# Mutating a nanobody against a HicB-like antitoxin

The starting design is a 125-residue nanobody modelled against a HicB-like antitoxin domain-containing protein from Candidatus Berkelbacteria. It sits with its CDR2 and CDR3 loops across a target helix and a neighbouring acidic strand. All structures and verdicts on binding here come from computation, not experiment.

Target sequence: MRNSYKKGNITVFVYPENSKFIGVCLELDIVEEGNNLEQVKNILSDAVKTHVEIVIKNKLSKNLLNRPAPKEYWDRFFSYLATIKQMKKNVMQQEVQPTLVSTIPFGSLTPC

Starting nanobody: DVQLVESGGGLVQPGGSLRLSCAASGRTFSTLYFGWFRQAPGKEREFVVAINVRGLTIDAVSLEGRFTISRDNAKNTVYLQINSLRPEDTAVYYCASYDALRAGGYRFDSTYDYWGQGTLVTVSS

The predicted pose of the binder on its target:
Amino acid sequence: MRNSYKKGNITVFVYPENSKFIGVCLELDIVEEGNNLEQVKNILSDAVKTHVEIVIKNKLSKNLLNRPAPKEYWDRFFSYLATIKQMKKNVMQQEVQPTLVSTIPFGSLTPC
Amino acid sequence: DVQLVESGGGLVQPGGSLRLSCAASGRTFSTLYFGWFRQAPGKEREFVVAINVRGLTIDAVSLEGRFTISRDNAKNTVYLQINSLRPEDTAVYYCASYDALRAGGYRFDSTYDYWGQGTLVTVSS
């Protein structure tokens, strides 16, 4: 689904890497780094809201609402989804580190 | 383009405090993210602290909360408060900025499009 000023979704997820946490917004090419999950989640959420608000309020190009992150982040996201699906099939499995996956509809950020 | 001018550097004793200023001009201040970086002699430039347009701040954990960024939108100025100074804090401190729509992350110096010339902080007994 392509994002517009009135309708859209964004996908965010967070994963650990090299003693840090990486947060990604896939549709907006926003990548944040932090020292713990809560920090990255807050930074990423605020960056996404700021980006969308600026674009919509100033009538900037809709391409800024459809700016996909590099392929490596999409591949990692889909690998994470596959891992979660596999874990549901197994009785005993290593705990997958918490990865926040959230879809934020643009309606909650769009002035009416 | 954005122009950034740091000030407030100097010689301080260990355990002291210092406040650096960064005056910004050239674009709407309220749409800019700001960060402080530092570079000690013989080392690579490293991230210190950043602030977004809403005042949310992020700091390097290795600095143990001794560095605090703030912004004054009325004065188009960003500040760095440095407390409990140690000799290893001796470095050139850089103010940097990027527009909130810029792709990238606050810790990556390649994200920052605008840089000041730096101000020297020397911590010596």

Numbering is sequential along each chain, following no antibody scheme. In CDR2, Asn52 hydrogen-bonds to target Asp46, Arg54 forms salt bridges with target Asp46 and Glu53, and Leu56 and Ile58 rest on target Ile43. In CDR3, Leu101 lies against target His51 and Ile54, while Tyr106 and Arg107 meet the target strand around Glu33.

## Asn52 to Pro and Gly104 to Glu

With Asn52 to Pro and Gly104 to Glu, is binding tightened or loosened? Loosened, the prediction suggests. Asn52 hydrogen-bonds to target Asp46, which proline's side chain cannot do, and Gly104 grazes target Asp29 and Glu32, which could repel a glutamate. The mutant has no reliable pose, so either may be responsible.

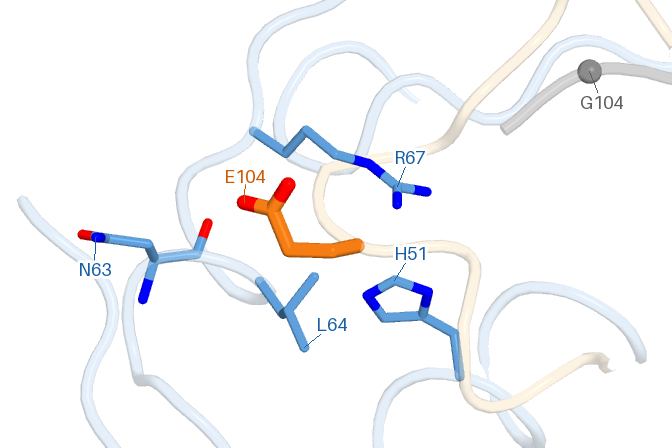
Gly104 to Glu on the earlier pose, with the old residue gray, the new one orange, and target His51, Asn63, Leu64 and Arg67 blue. Only one of the repeated predictions is pictured each time, with dashes for its possible hydrogen bonds; the description keeps to bonds found in a majority of the models.

## Ile58 to Leu, Ala103 to Val and Gly104 to Glu

Is binding worse or better with these three mutations? It is predicted to be worse. Ile58 rests on target Gln39 and Ile43, while the other two skim target Asp29. Altered shape or added charge may disturb the fit, but the mutant cannot be placed with confidence.

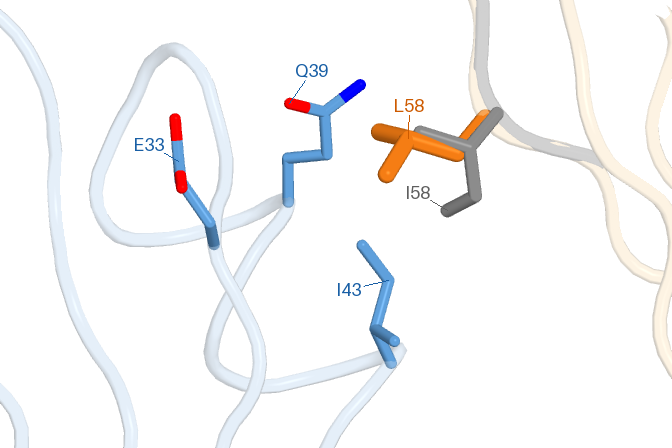
Ile58 to Leu on the earlier pose, beside target Glu33, Gln39 and Ile43.

## Arg54 to Lys, Leu101 to Asp and Gly104 to Arg

What would you expect this trio to do to binding? Probably weaken it, according to the model. No dependable pose emerges. Lysine keeps the charge facing target Asp46 and Glu53 but offers fewer hydrogen bonds, and aspartate seems a poor substitute for leucine against hydrophobic target Ile54.

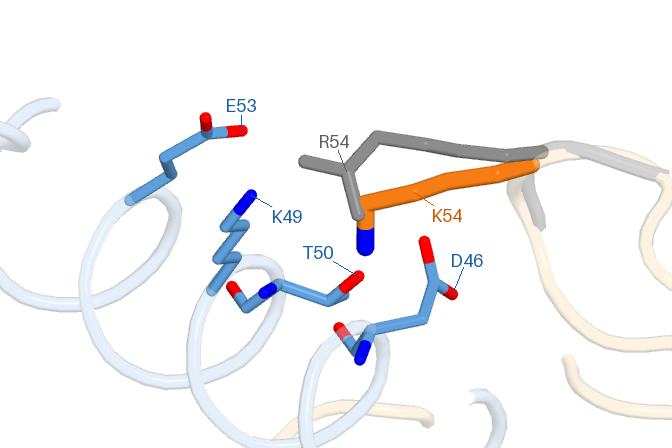
Arg54 to Lys on the earlier pose, with target Asp46, Lys49, Thr50 and Glu53.

## Asp59 to Thr, Leu101 to Tyr and Gly104 to Asp

Does this combination favour binding or disfavour it? It disfavours predicted binding. Asp59 only brushes target Asn35 and Gln39. Tyrosine might crowd the leucine's place on target His51 and Ile54, and the new aspartate might repel the acidic strand, though the mutant's contacts are uncertain.

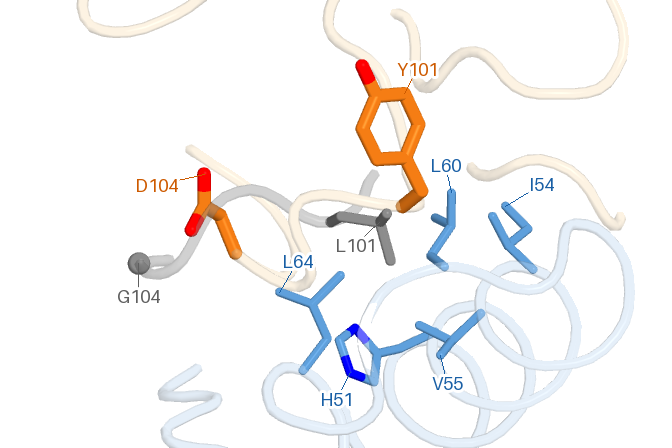
Leu101 to Tyr and Gly104 to Asp, with target His51, Ile54 and Leu64.

## Asn52 to His

Should Asn52 to His go into affinity maturation? Yes; it seems to boost computed binding. Histidine keeps the hydrogen bond to target Asp46. Elsewhere, binder Thr31 gains contact with target Ile54, while binder Arg54 loses hydrogen bonds to target Thr50 and the Asp46 backbone. This trade does not clearly explain the gain, but the mutant becomes the running best.

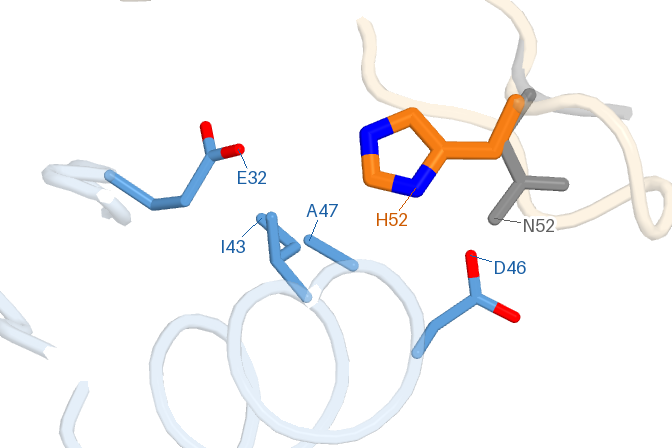
Asn52 to His among target Glu32, Ile43, Asp46 and Ala47.

## Arg54 to Phe

With Arg54 to Phe, is binding tightened or loosened? Greatly loosened, by the look of the model. Arginine forms salt bridges with target Asp46 and Glu53, despite the positive Lys49 nearby. Phenylalanine cannot pair with either acid, which may be why no convincing pose remains.

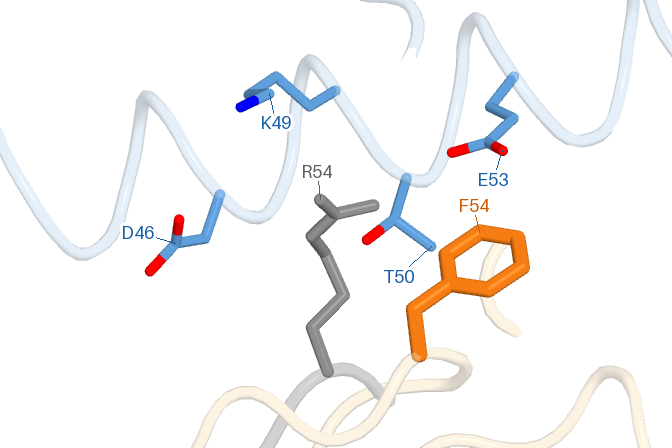
Arg54 to Phe beside target Asp46, Lys49 and Glu53.

## Ala103 to Leu and Gly105 to Ser

Is binding worse or better with this pair? Worse, as computed. Ala103 grazes target Asp29 and Arg67, whereas leucine grazes only Arg67. Serine loses glycine's faint contact with target Val31, and binder Tyr106 stops resting on target Glu33. The added bulk apparently buys no packing.

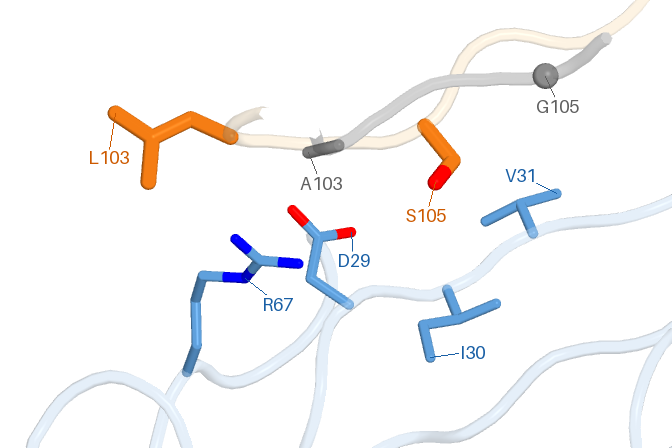
Ala103 to Leu and Gly105 to Ser near target Asp29, Val31 and Arg67.

## Ala100 to Leu

What, if anything, would Ala100 to Leu do to binding? It is expected to weaken it sharply. Alanine lightly touches target Thr50, His51 and Ile54, and the mutant has no trustworthy pose. There may be too little room against the helix for leucine.

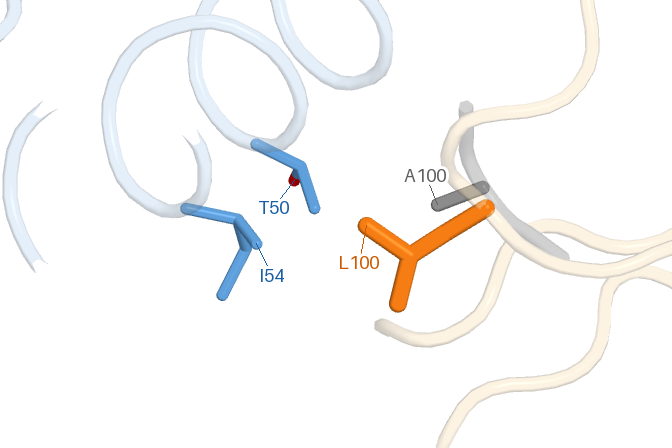
Ala100 to Leu with target Thr50 and Ile54.

## Val53 to Thr and Arg54 to Phe

Do these two mutations favour binding or disfavour it? They strongly disfavour it in the model. Val53 lies on target Thr50, and threonine's contacts cannot be established. Arg54 to Phe is already very costly alone, so removing the salt bridges to target Asp46 and Glu53 could be explanation enough.

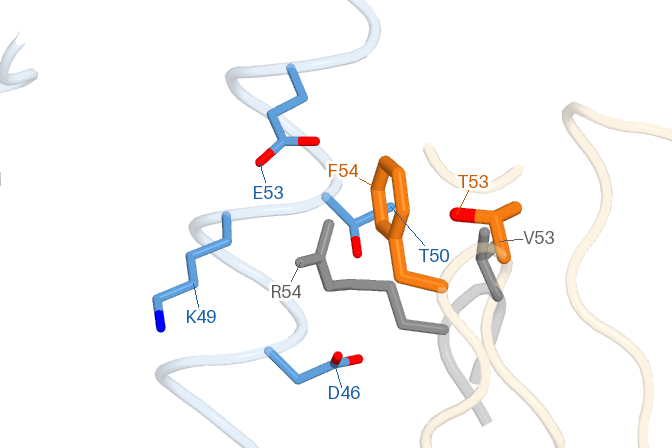
Val53 to Thr and Arg54 to Phe, with target Asp46, Thr50 and Glu53.

## Arg107 to Tyr

Should Arg107 to Tyr be carried forward? No; it seems to undermine predicted binding badly. In the running best, Arg107 lies against target Glu33 and forms a salt bridge with it. Tyrosine lacks the charge, a plausible reason why the mutant finds no clear pose.

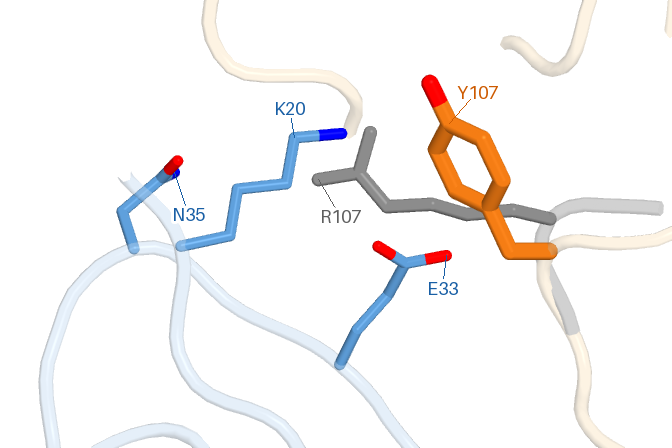
Arg107 to Tyr near target Lys20, Glu33 and Asn35.

## Val53 to Ala and Leu56 to His

With Val53 to Ala and Leu56 to His, is binding tightened or loosened? Tightened, the prediction suggests. Alanine still rests on target Thr50. His56 keeps leucine's contacts with target Ile43 and Asp46, reaches Asn42, and hydrogen-bonds to Asp46 through both side chain and backbone.

Binder His52 switches its hydrogen bond from target Asp46 to Glu32, and binder Arg54 trades its Asp46 salt bridge for a backbone hydrogen bond. A polar ring plausibly suits this partly acidic patch, although neither mutation is tested alone. Both join His52 in the running best.

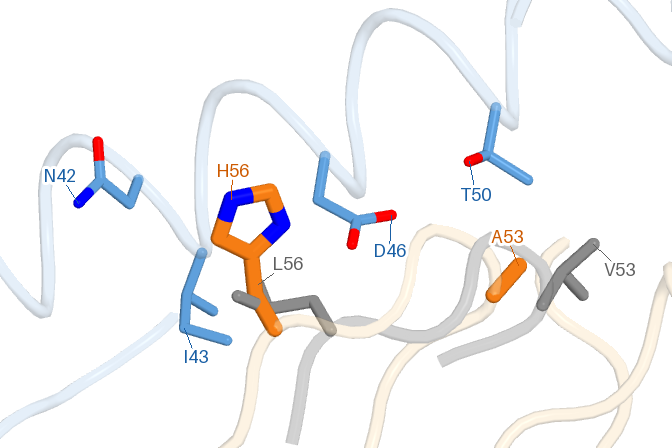
Val53 to Ala and Leu56 to His, with target Asn42, Ile43, Asp46 and Thr50.

## Ala53 to His, Tyr106 to Asn and Arg107 to His

Is binding worse or better with these three? Far worse, as modelled. His53 stays on target Thr50, but Asn106 touches target Glu32 without tyrosine's hydrogen bond to the Glu33 backbone, and His107 meets Glu33 without a salt bridge. Binder Thr31 leaves target Ile54, and binder His56 loses its backbone bond to target Asp46. These losses seem to outweigh a new backbone bond between binder Gly104 and target Asp29.

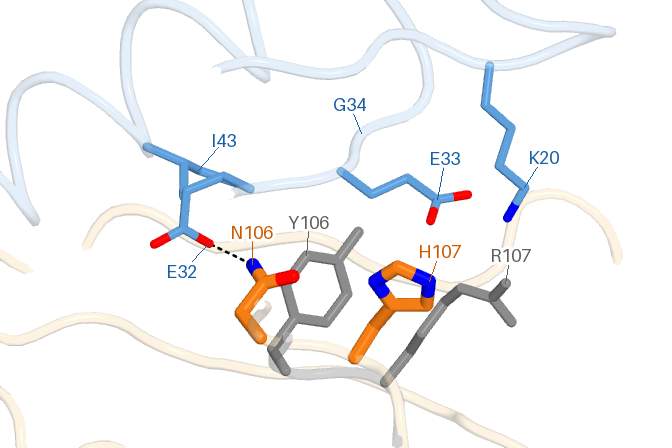
Tyr106 to Asn and Arg107 to His beside target Lys20, Glu32 and Glu33.

## Gly55 to Arg and Leu101 to Pro

What would you expect of this pair? Much weaker binding is predicted. The nanobody adopts another pose: position 55 moves from the edge of target Asp46 to Val31, and position 101 leaves target His51 and Ile54 for Asp46. The leucine's backbone bond to target Arg67 also goes. Replacing flexible glycine or introducing rigid proline could each reshape a loop.

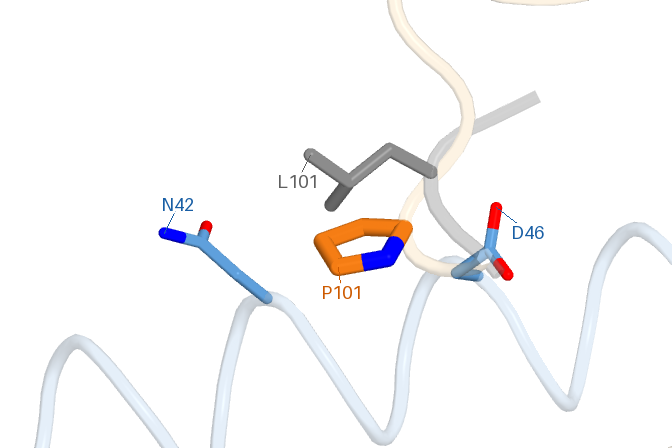
Leu101 to Pro near target Asn42 and Asp46, with the old binder laid onto the new pose.

## Ala53 to Leu and Arg107 to Thr

Do these mutations favour binding or disfavour it? They heavily disfavour computed binding. In a changed pose, position 53 meets target Glu32 instead of Thr50, and Thr107 has no lasting contact. Losing arginine's salt bridge to target Glu33 may contribute, as may leucine's bulk.

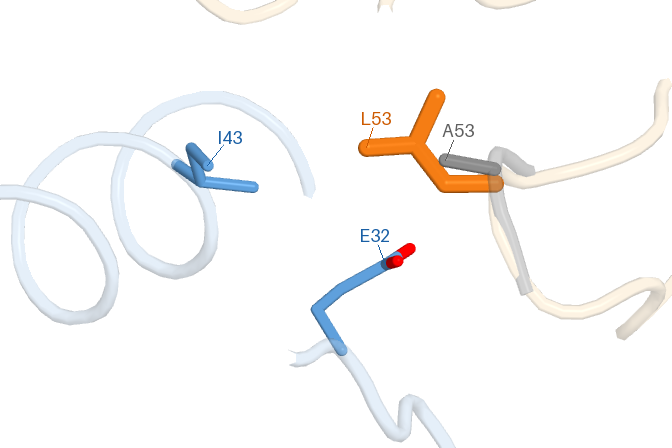
Ala53 to Leu near target Glu32 and Ile43, with the old binder laid onto the new pose.

## Gly104 to Met

Should Gly104 to Met go into the running best? No; it seems to undermine modelled binding severely. Glycine just brushes target Val31, and the mutant has no reliable pose. The loop, with its present neighbours, may not accommodate a long side chain, but the contacts do not settle this.

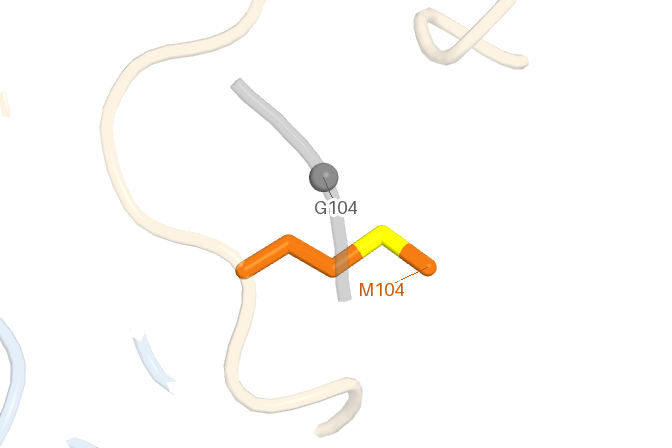
Gly104 to Met on the earlier pose, with no target residue close enough to draw.

## Tyr98 to Arg, Gly104 to Met and Tyr106 to His

With these three together, is binding tightened or loosened? Tightened, by the look of the model. Where Tyr98 has no steady partner, arginine forms a salt bridge with target Glu32. Met104 lies across target Ile30 and Val31, and its backbone and that of binder Gly105 hydrogen-bond to target Asp29. Position 106 leaves target Glu33 to rest on Pro70 and hydrogen-bond to Glu72. Binder Arg107 loses its packing on target Glu33 but escapes the like charge of Lys20.

Since methionine alone does so poorly, its fit probably depends on one or both companions rearranging the loop. All three enter the running best.

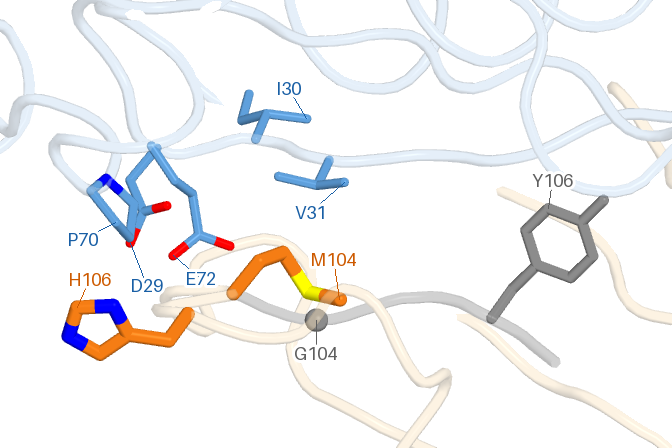
Gly104 to Met and Tyr106 to His by target Asp29, Ile30, Val31, Pro70 and Glu72, with the old binder laid onto the new pose.

## Ala53 to Arg, Leu101 to Glu and Ala103 to Met

Is binding worse or better with this set? It is predicted to be far worse. Long side chains replace alanines beside target Thr50 and Arg67, and an acid replaces the leucine on target His51 and Ile54. Crowding and lost hydrophobic contact are both plausible, with no credible pose to distinguish them.

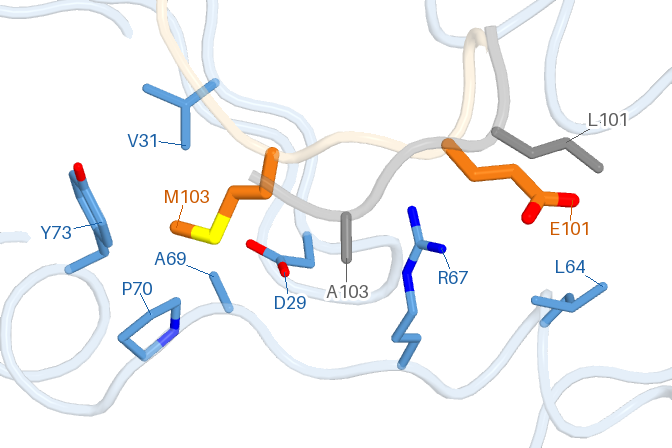
Leu101 to Glu and Ala103 to Met on the earlier pose, near target Asp29, Leu64, Arg67 and Pro70.

## Thr31 to Asn

What would Thr31 to Asn do to binding? Probably nothing, as the prediction is about the same. Either residue at this CDR1 position lies against target Ile54, suggesting that both small polar side chains fit. The running best keeps threonine.

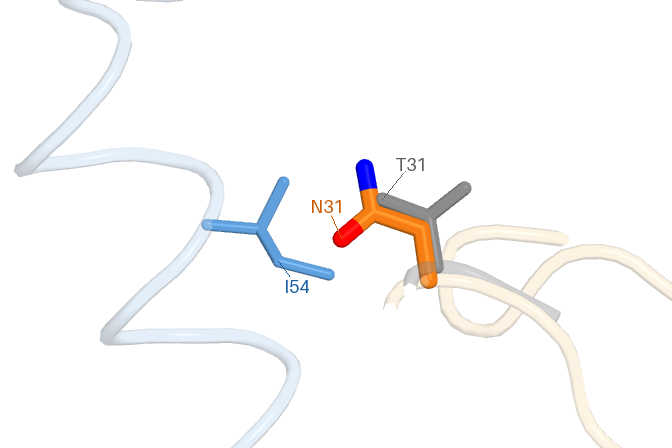
Thr31 to Asn beside target Ile54.

## The overall best and what the target wants

The best design carries Asn52 to His, Val53 to Ala, Leu56 to His, Tyr98 to Arg, Gly104 to Met and Tyr106 to His. Its predicted binding is far better than the starting design's, with moderate confidence in the modelled interface.

Final nanobody: DVQLVESGGGLVQPGGSLRLSCAASGRTFSTLYFGWFRQAPGKEREFVVAIHARGHTIDAVSLEGRFTISRDNAKNTVYLQINSLRPEDTAVYYCASRDALRAMGHRFDSTYDYWGQGTLVTVSS

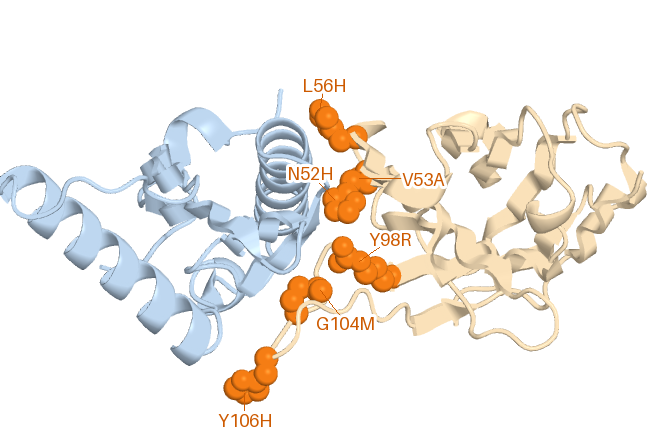
The final complex, with the target pale blue, the binder pale orange and the mutated side chains as orange spheres.

Along the target helix, the predictions favour hydrogen-bonding and positive side chains facing the acids: binder His52 at target Glu32 on the adjacent strand, His56 at target Asp46, and Arg54 at target Glu53. They also favour small residues at binder positions 53 and 100, and hydrophobic Leu101 against target His51 and Ile54.

Around the strand, they favour binder Arg98, Met104 and His106 as a set, supplying a charge for target Glu32, packing and backbone bonds from Asp29 to Val31, and a reach to Pro70 and Glu72.

They argue against Phe54, Leu100 and Tyr107 in the binder, and against introducing Met104 alone. Charged residues at 104, larger ones at 103 and replacements for Leu101 also fare poorly, though only ever tested alongside other mutations.